An antibody Fv against a Traorella post-transcriptional regulator

The Fv covers a patch of helices and loops on a post-transcriptional regulator from Traorella. The patch combines exposed hydrophobic side chains, an acid-rich stretch near the C-terminus and a loop from earlier in the sequence. Every structure and binding effect described here comes from computation, and none has been measured.

Target sequence: MDSKLQHQIELAIAIKTSQLQRCDLKSITEQHVRDTLYGSVWKNRPPKTFSKAVDDIFKITVNEIVAYLSSQAIILGGQMDESELDALIGEYSW

Starting Fv: VH: EVQLVQSGAEVKKPGASVKVSCKASGYTSNSLKNYWVRQAPGQGLEWIGEILIVIGDINFNEKFKSRATLTVDTSTSTAYLELSSLRSEDTAVYYCARNASMEYWGQGTLVTVSS VL: DIQMTQSPSSLSASVGDRVTITCKASQNINNRLAWFQQKPGKAPKGLIYSASKLLSGVPSRFSGSGSGTDFTLTISSLQPEDFATYYCQQRYSYPRTFGQGTKVEIK

Predicted starting complex, target first:
């Protein structure tokens, strides 16, 4: 609702995206981060406060982004391949 | 069952380019990663590069980086490796692989580079 | 680059034998190691990921172990279809690197 708070959330996403690009995967976009937040992190656990929302944004890991986007690709393309997702998560969790 | 079908054998002259295709069917038609590996006659495996498809993150072996291009057409589930400025030492079987940790492999594409 | 050294380079074994192949990394790769099997004239196929996890459809006689720099692939009871060349690959850092291979021949 509050457009100033939404703007601040988008700014936090942009900052986190820049951090992930520098430190992890250069090809990550703000949309990748946004999709993971709204589609996974916040889907059934919307943040109750702005402080919680910002904390969630900065705690997001490349592992979570890759896992979410990969699971969506499997769901949209066919049956879930649990071993593919497990192996992929392992590559990005350390 | 996952099937990876690669384009047919190629004979090229030094300096030419080759584009190898790899079409996936079955449960990995939306698979997460695509990899390229080659094997010179009688030799071991050499990693060329890979793409994390959902993000488009591409990484190459530095040896090939200046002359290799890796693309994926998700609408056809087809990955492509293009290698330019071919030399005789590029003669090898080129494999694509899919899924995490290279679970599934194509049948290979022999590229022969000779004068 | 992380170098992967396999031992032995080749071995001969009989059906029913327990076969162990080792792979040593030049630096710590945590558990980011995969094993592959390649039969003569065929494409490789995946066996194991994350050092010890079997890929789907791989017989339970195959197992992997290790972490850090020292890894093993074990075939508990060698079958005729198991003679092949086996490769390890590290997936800890770029570039991904393979071991030189271990050829398992039937005696």
């Amino acid at each position: 609702m509050d457009s100033k708070l939404q703007h601040q959330i988008e700014l936090a996403i942009a900052i986190k995206t820049s951090q992930l690009q520098r430190c992890d995967l250069k090809s990550i976009t703000e949309q990748h981060v946004r999709d993971t937040l709204y589609g996974s992190v916040w889907k059934n656990r919307p943040p109750k406060t702005f402080s919680k929302a910002v904390d969630d944004i900065f705690k997001i890991t490349v592992n979570e982004i890759v896992a979410y986007l990969s699971s969506q690709a499997i769901i949209l393309g066919g049956q879930m391949d649990e071993s593919e997702l497990d192996a992929l998560i392992g590559e990005y969790s350390w | 069952e996952v099937q990876l079908v690669q384009s047919g054998a190629e004979v090229k002259k030094p300096g030419a380019s080759v584009k190898v295709s790899c079409k996936a069917s079955g449960y990995t038609s939306n698979s997460l990663k695509n990899y390229w590996v080659r094997q010179a006659p009688g030799q071991g495996l050499e990693w060329i590069g890979e793409i994390l498809i959902v993000i488009g993150d591409i990484n190459f072996n530095e040896k090939f980086k200046s002359r290799a291009t890796l693309t994926v057409d998700t609408s056809t589930s087809t990955a492509y490796l293009e290698l330019s400025s071919l030399r005789s030492e590029d003669t090898a079987v080129y494999y694509c692989a899919r899924n995490a940790s290279m679970e599934y492999w194509g049948q290979g594409t022999l590229v022969t580079v000779s004068s | 680059d992380i170098q992967m050294t396999q031992s032995p380079s080749s071995l001969s074994a009989s059906v029913g034998d327990r076969v162990t192949i080792t792979c040593k990394a030049s630096q710590n790769i945590n558990n980011r190691l995969a094993w592959f099997q390649q039969k003569p004239g065929k494409a490789p196929k995946g066996l194991i990921y994350s050092a010890s996890k079997l890929l789907s459809g791989v017989p339970s006689r195959f197992s992997g172990s290790g972490s850090g720099t020292d890894f093993t692939l074990t075939i508990s009871s060698l079958q005729p279809e198991d003679f092949a060349t086996y490769y390890c690959q590290q997936r800890y850092s770029y570039p991904r690197t393979f071991g030189q291979g271990t050829k398992v021949e039937i005696k």

Residues are numbered sequentially along each chain, not by an antibody scheme. Each variant is made from, and compared with, the template, meaning the best design up to that point.

Heavy-chain S31V changes a CDR-H1 serine that only grazes target E84. The predicted verdict on binding is neutral. The valine finds no lasting contact with the target, which suggests that this position contributes little, and the serine stays.

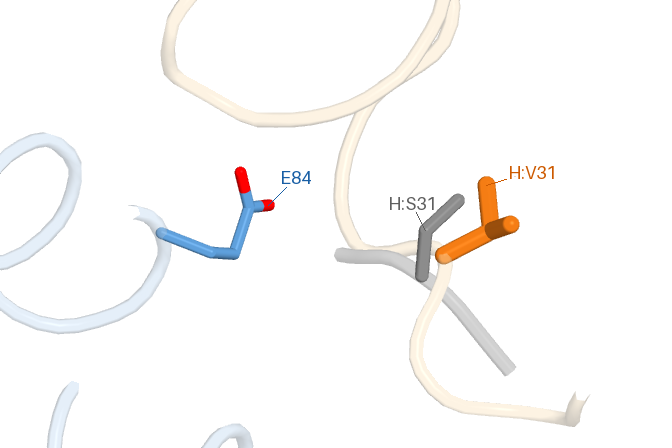
Heavy-chain S31V near target E84, with the old side chain in gray, the new one in orange and target residues in blue. Here and below, any dashes link polar atoms that lie close in one sampled model; the text follows the consensus of the predictions, so the two can differ.

Heavy-chain N30K replaces a CDR-H1 asparagine that rests against target G77. If tested, it should come out about level with the template. The lysine rests against the same glycine, with no acidic partner for its charge. Heavy-chain Y27 gains a hydrogen bond to target D81, while heavy-chain L32 loses target I74. These shifts may offset each other, and the mutation is not kept.

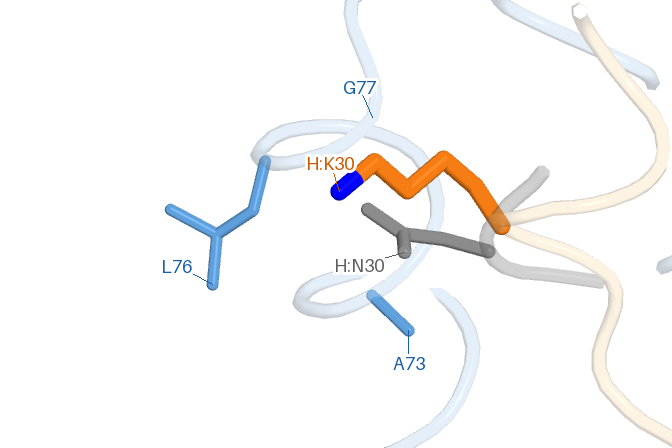
Heavy-chain N30K with target A73, L76 and G77.

Heavy-chain Y27W+L52F enlarges two residues: Y27 lies against target Q79, and L52, in CDR-H2, sits among target V66, L88 and Y92. The variant is predicted to bind less strongly than the template and is dropped. It cannot be placed reliably on the target. Crowding by a larger ring is plausible, but neither mutation can be blamed individually.

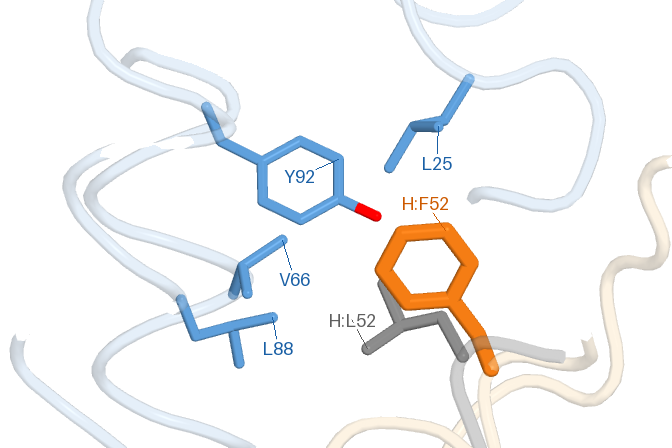
Heavy-chain L52F, laid onto the template's pose, with target L25, V66, L88 and Y92.

Light-chain R91Y removes a CDR-L3 arginine that forms a salt bridge with target E91. With it in the sequence, predicted affinity is essentially unchanged. The tyrosine leans against that glutamate, and new hydrogen bonds appear elsewhere, including one from heavy-chain K33 to target Y92. The bridge may be dispensable because heavy-chain K33 and light-chain R96 also pair with target E91. The template keeps its arginine.

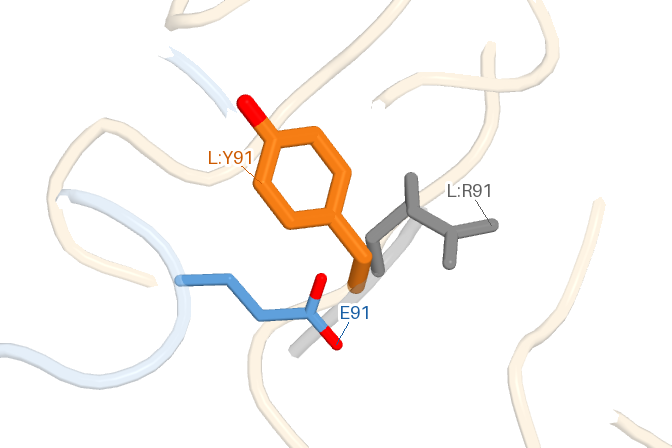
Light-chain R91Y with target E91.

Heavy-chain E103K comes together with light-chain R32K. The CDR-H3 glutamate sits close to the like charge of target D81, while the CDR-L1 arginine touches target G90 and E91 and hydrogen-bonds to the glycine's backbone. This variant is predicted to be the stronger binder, and it becomes the template. Heavy-chain K103 has no persistent target contact, but the repulsion is gone. Light-chain K32 hydrogen-bonds to the backbone of target E91 and S93 and lies against W94, and heavy-chain Y35 gains a hydrogen bond to target E91. Either charge relief or the new backbone bonds could be responsible, since neither mutation is tried alone.

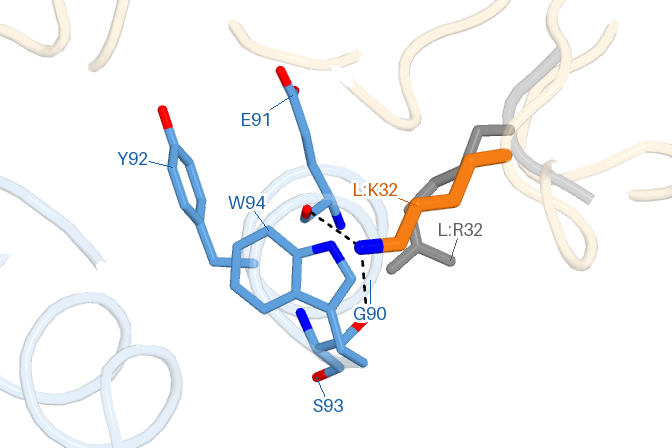
Light-chain R32K with target G90, E91, Y92, S93 and W94.

Heavy-chain N30T alters an asparagine that, in this template, only brushes target A73, I74, G77 and Q79. Bearing the threonine, the Fv is predicted to bind more strongly, and the mutation is carried forward. T30 nestles against target A73 and I74, and its backbone hydrogen-bonds to that of Q79, although heavy-chain L32 loses target I74. A short, branched side chain with a methyl group probably suits this nonpolar spot better than asparagine or lysine.

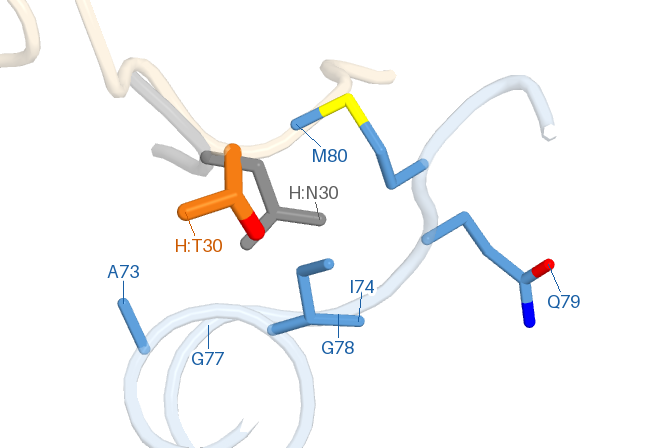
Heavy-chain N30T with target A73, I74, G77, G78, Q79 and M80.

Heavy-chain S101R replaces a CDR-H3 serine that hydrogen-bonds to target E84 through both backbone and side chain. The computed verdict is unfavorable, so the serine stays. The arginine forms a salt bridge with target E84 and touches A87, but light-chain Y49 loses target D86, and heavy-chain Y35 loses its bond to target E91. The larger side chain seems to disturb more than its charge repays.

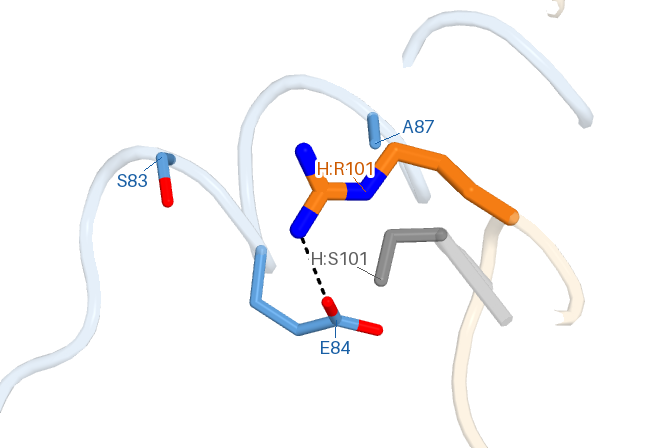
Heavy-chain S101R with target S83, E84 and A87.

Heavy-chain D57E lengthens a CDR-H2 acid that touches target L25, forms a salt bridge with K26 and hydrogen-bonds to S27. In a test it would be expected to finish ahead of the template, and it is adopted. The glutamate keeps those contacts and adds a hydrogen bond to the backbone of target K26, while the backbone of heavy-chain G56 bonds to target S27. The extra methylene probably lets the same charge settle more comfortably against this loop.

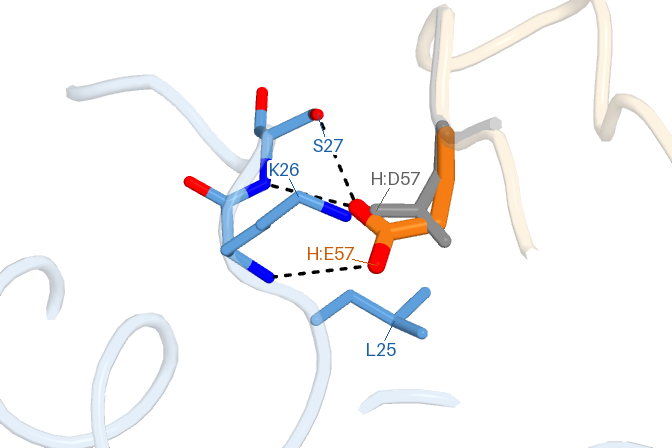
Heavy-chain D57E with target L25, K26 and S27.

Heavy-chain N99G strips the side chain from a CDR-H3 residue now in only slight contact with target M80 and E84. Binding is predicted to be weaker than the template's, and the variant is set aside. The glycine still grazes target E84, but heavy-chain T30, Y35 and G56 lose their hydrogen bonds to the target. Such scattered losses suggest that a more flexible loop shifts the way the Fv sits.

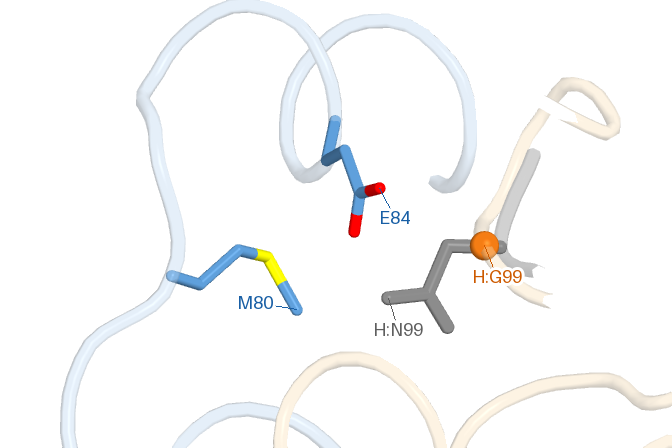
Heavy-chain N99G with target M80 and E84.

Heavy-chain R98L changes a CDR-H3 arginine that has no regular contact with the target. Once the leucine is in place, modelled affinity stays about the same. It just reaches target E84, and the backbone bond between heavy-chain T30 and target Q79 disappears. The position appears peripheral to binding, and the arginine is retained.

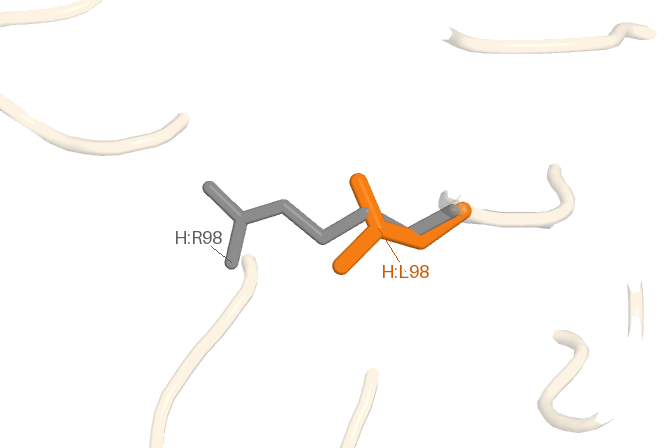
Heavy-chain R98L, with no target residue close enough to be drawn.

Heavy-chain E50N neutralizes a CDR-H2 glutamate that sits near the like charge of target E91. The variant is predicted to be a far weaker binder than the template and is discarded. No dependable bound structure emerges, so contacts cannot explain the loss. One possibility is that the glutamate helps position the basic residues, such as heavy-chain K33, that meet target E91.

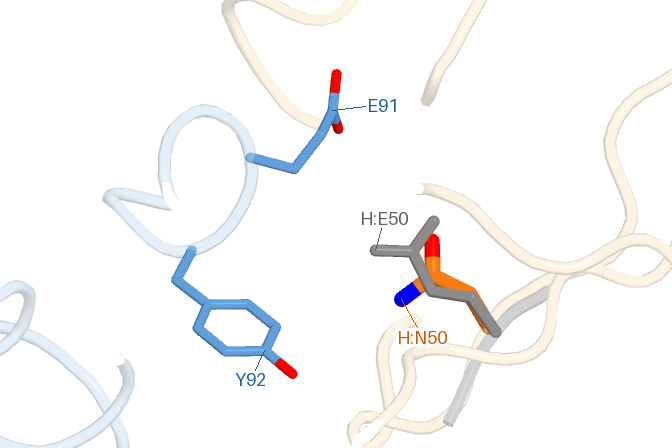
Heavy-chain E50N with target E91 and Y92.

Heavy-chain L52I moves the branch point of a leucine that now lies against target Y92. With this mutation the Fv is expected to bind less strongly, so the leucine stays. Isoleucine still touches target Y92, but heavy-chain L32 trades target M80 for I74 and E84, heavy-chain I55 slips from target S27 to L25, and heavy-chain T30 loses its backbone bond. Shape seems to matter here as well as hydrophobicity.

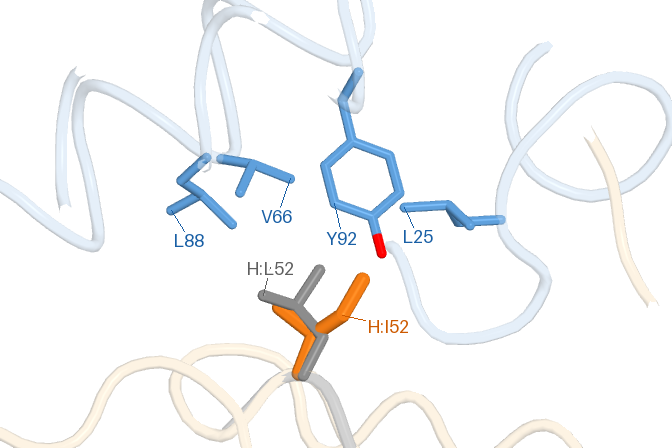
Heavy-chain L52I with target L25, V66, L88 and Y92.

Heavy-chain L52E puts an acid in place of the same leucine beside target Y92. The predicted verdict is strongly unfavorable, and the template is unchanged. The complex has no trustworthy arrangement, probably because a carboxylate is costly to bury among hydrophobic side chains.

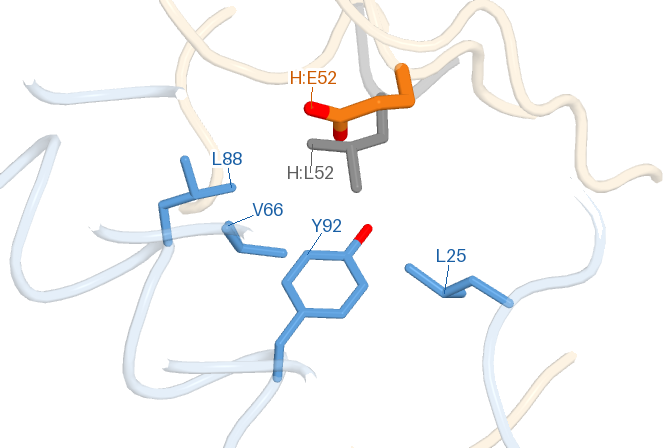
Heavy-chain L52E, laid onto the template's pose, with target L25, V66, L88 and Y92.

Heavy-chain L52R offers target Y92 a long, basic side chain instead of the leucine. If tested, it should fall far behind the template, and it is not kept. Its placement on the target is also uncertain. With both charges faring so poorly, the site appears to need a nonpolar residue of the right shape.

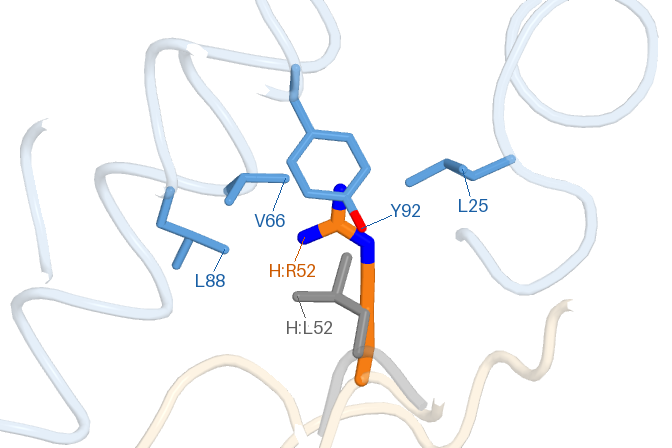
Heavy-chain L52R, laid onto the template's pose, with target L25, V66, L88 and Y92.

Light-chain Y94L replaces a CDR-L3 tyrosine that makes only glancing contact with target Y92. The variant is predicted to bind more strongly and becomes the template. The leucine holds no consistent target contact and nothing else is gained, so the contacts leave this improvement unexplained.

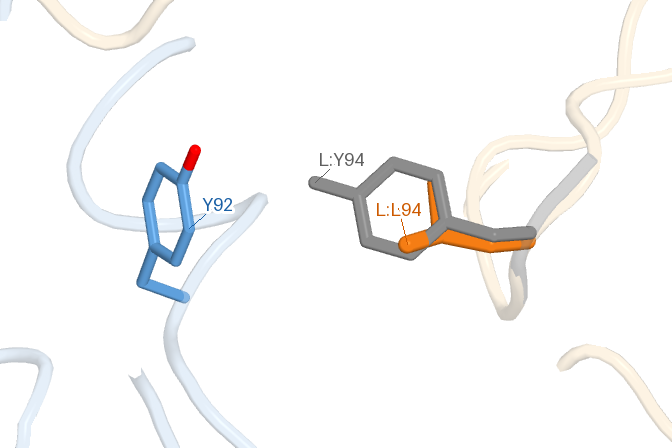
Light-chain Y94L with target Y92.

Heavy-chain S101N puts an amide in place of the serine that hydrogen-bonds to target E84. With it, computed affinity is much lower, and the serine is again retained. The asparagine bonds to the backbone of target S83 instead. Heavy-chain N99 picks up target E84, but heavy-chain Y35 loses target E91, heavy-chain A100 loses target A87, and light-chain S56 loses target D81. As with arginine, the likely problem is a side chain too large for the serine's niche.

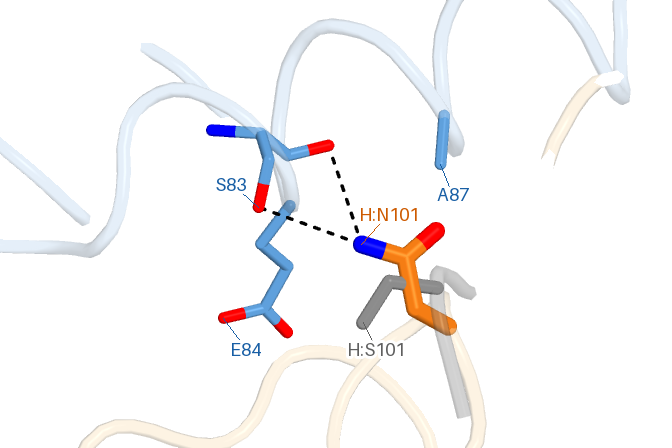
Heavy-chain S101N with target S83, E84 and A87.

Heavy-chain E50D shortens the glutamate near target E91 while keeping its charge. Against the template, this variant is predicted to be the weaker binder, and it is dropped. The aspartate no longer comes close to target E91, yet easing that apparent repulsion does not help. Taken with the larger loss for asparagine, this suggests that both charge and reach matter, perhaps for organizing the Fv's own side chains.

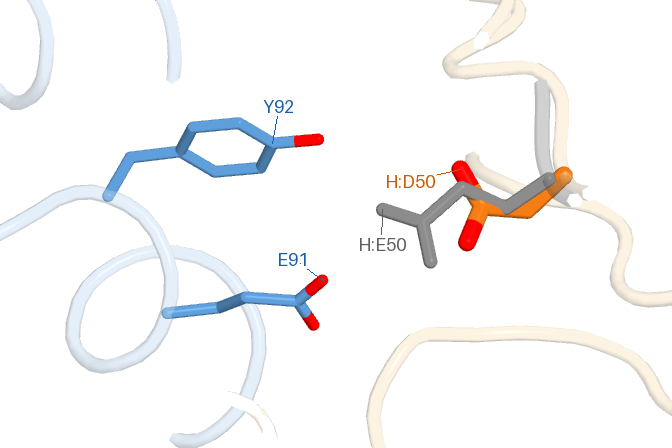
Heavy-chain E50D with target E91 and Y92.

The best design overall carries heavy-chain N30T+D57E+E103K and light-chain R32K+Y94L. It is predicted to bind far better than the starting Fv, and its interface is modelled with confidence.

Final Fv: VH: EVQLVQSGAEVKKPGASVKVSCKASGYTSTSLKNYWVRQAPGQGLEWIGEILIVIGEINFNEKFKSRATLTVDTSTSTAYLELSSLRSEDTAVYYCARNASMKYWGQGTLVTVSS VL: DIQMTQSPSSLSASVGDRVTITCKASQNINNKLAWFQQKPGKAPKGLIYSASKLLSGVPSRFSGSGSGTDFTLTISSLQPEDFATYYCQQRYSLPRTFGQGTKVEIK

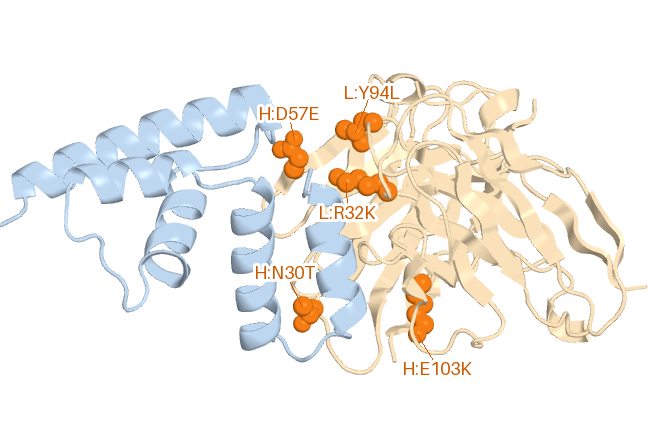
The whole final complex, with the target in pale blue, the Fv in pale orange and side chains that differ from the start as orange spheres.

The predictions favor a close-fitting nonpolar center, with heavy-chain L32, L52, V54, I55 and A100 covering a surface that includes target I28, L69, M80, L88 and Y92. Leucine does best of the residues tried at heavy-chain 52, and threonine suits heavy-chain 30, against target A73 and I74.

Around that center, they favor basic residues and hydrogen-bond donors facing the target's acids. Heavy-chain K33 and Y35 and light-chain R91 and R96 meet target E91, though tyrosine is tolerated at light-chain 91. Light-chain Y49 and K53 meet target D86, and the small heavy-chain S101 holds target E84. Glutamate is preferred to aspartate at heavy-chain 57, against the target loop from L25 to S27. Lysines at heavy-chain 103 and light-chain 32 are supported only as a pair, and leucine at light-chain 94 helps without an evident contact.

The changes to avoid, on these predictions, are a charge or altered branching at heavy-chain 52, larger side chains at heavy-chain 101, glycine at heavy-chain 99, and shortening or neutralizing heavy-chain E50, however awkward it looks beside target E91.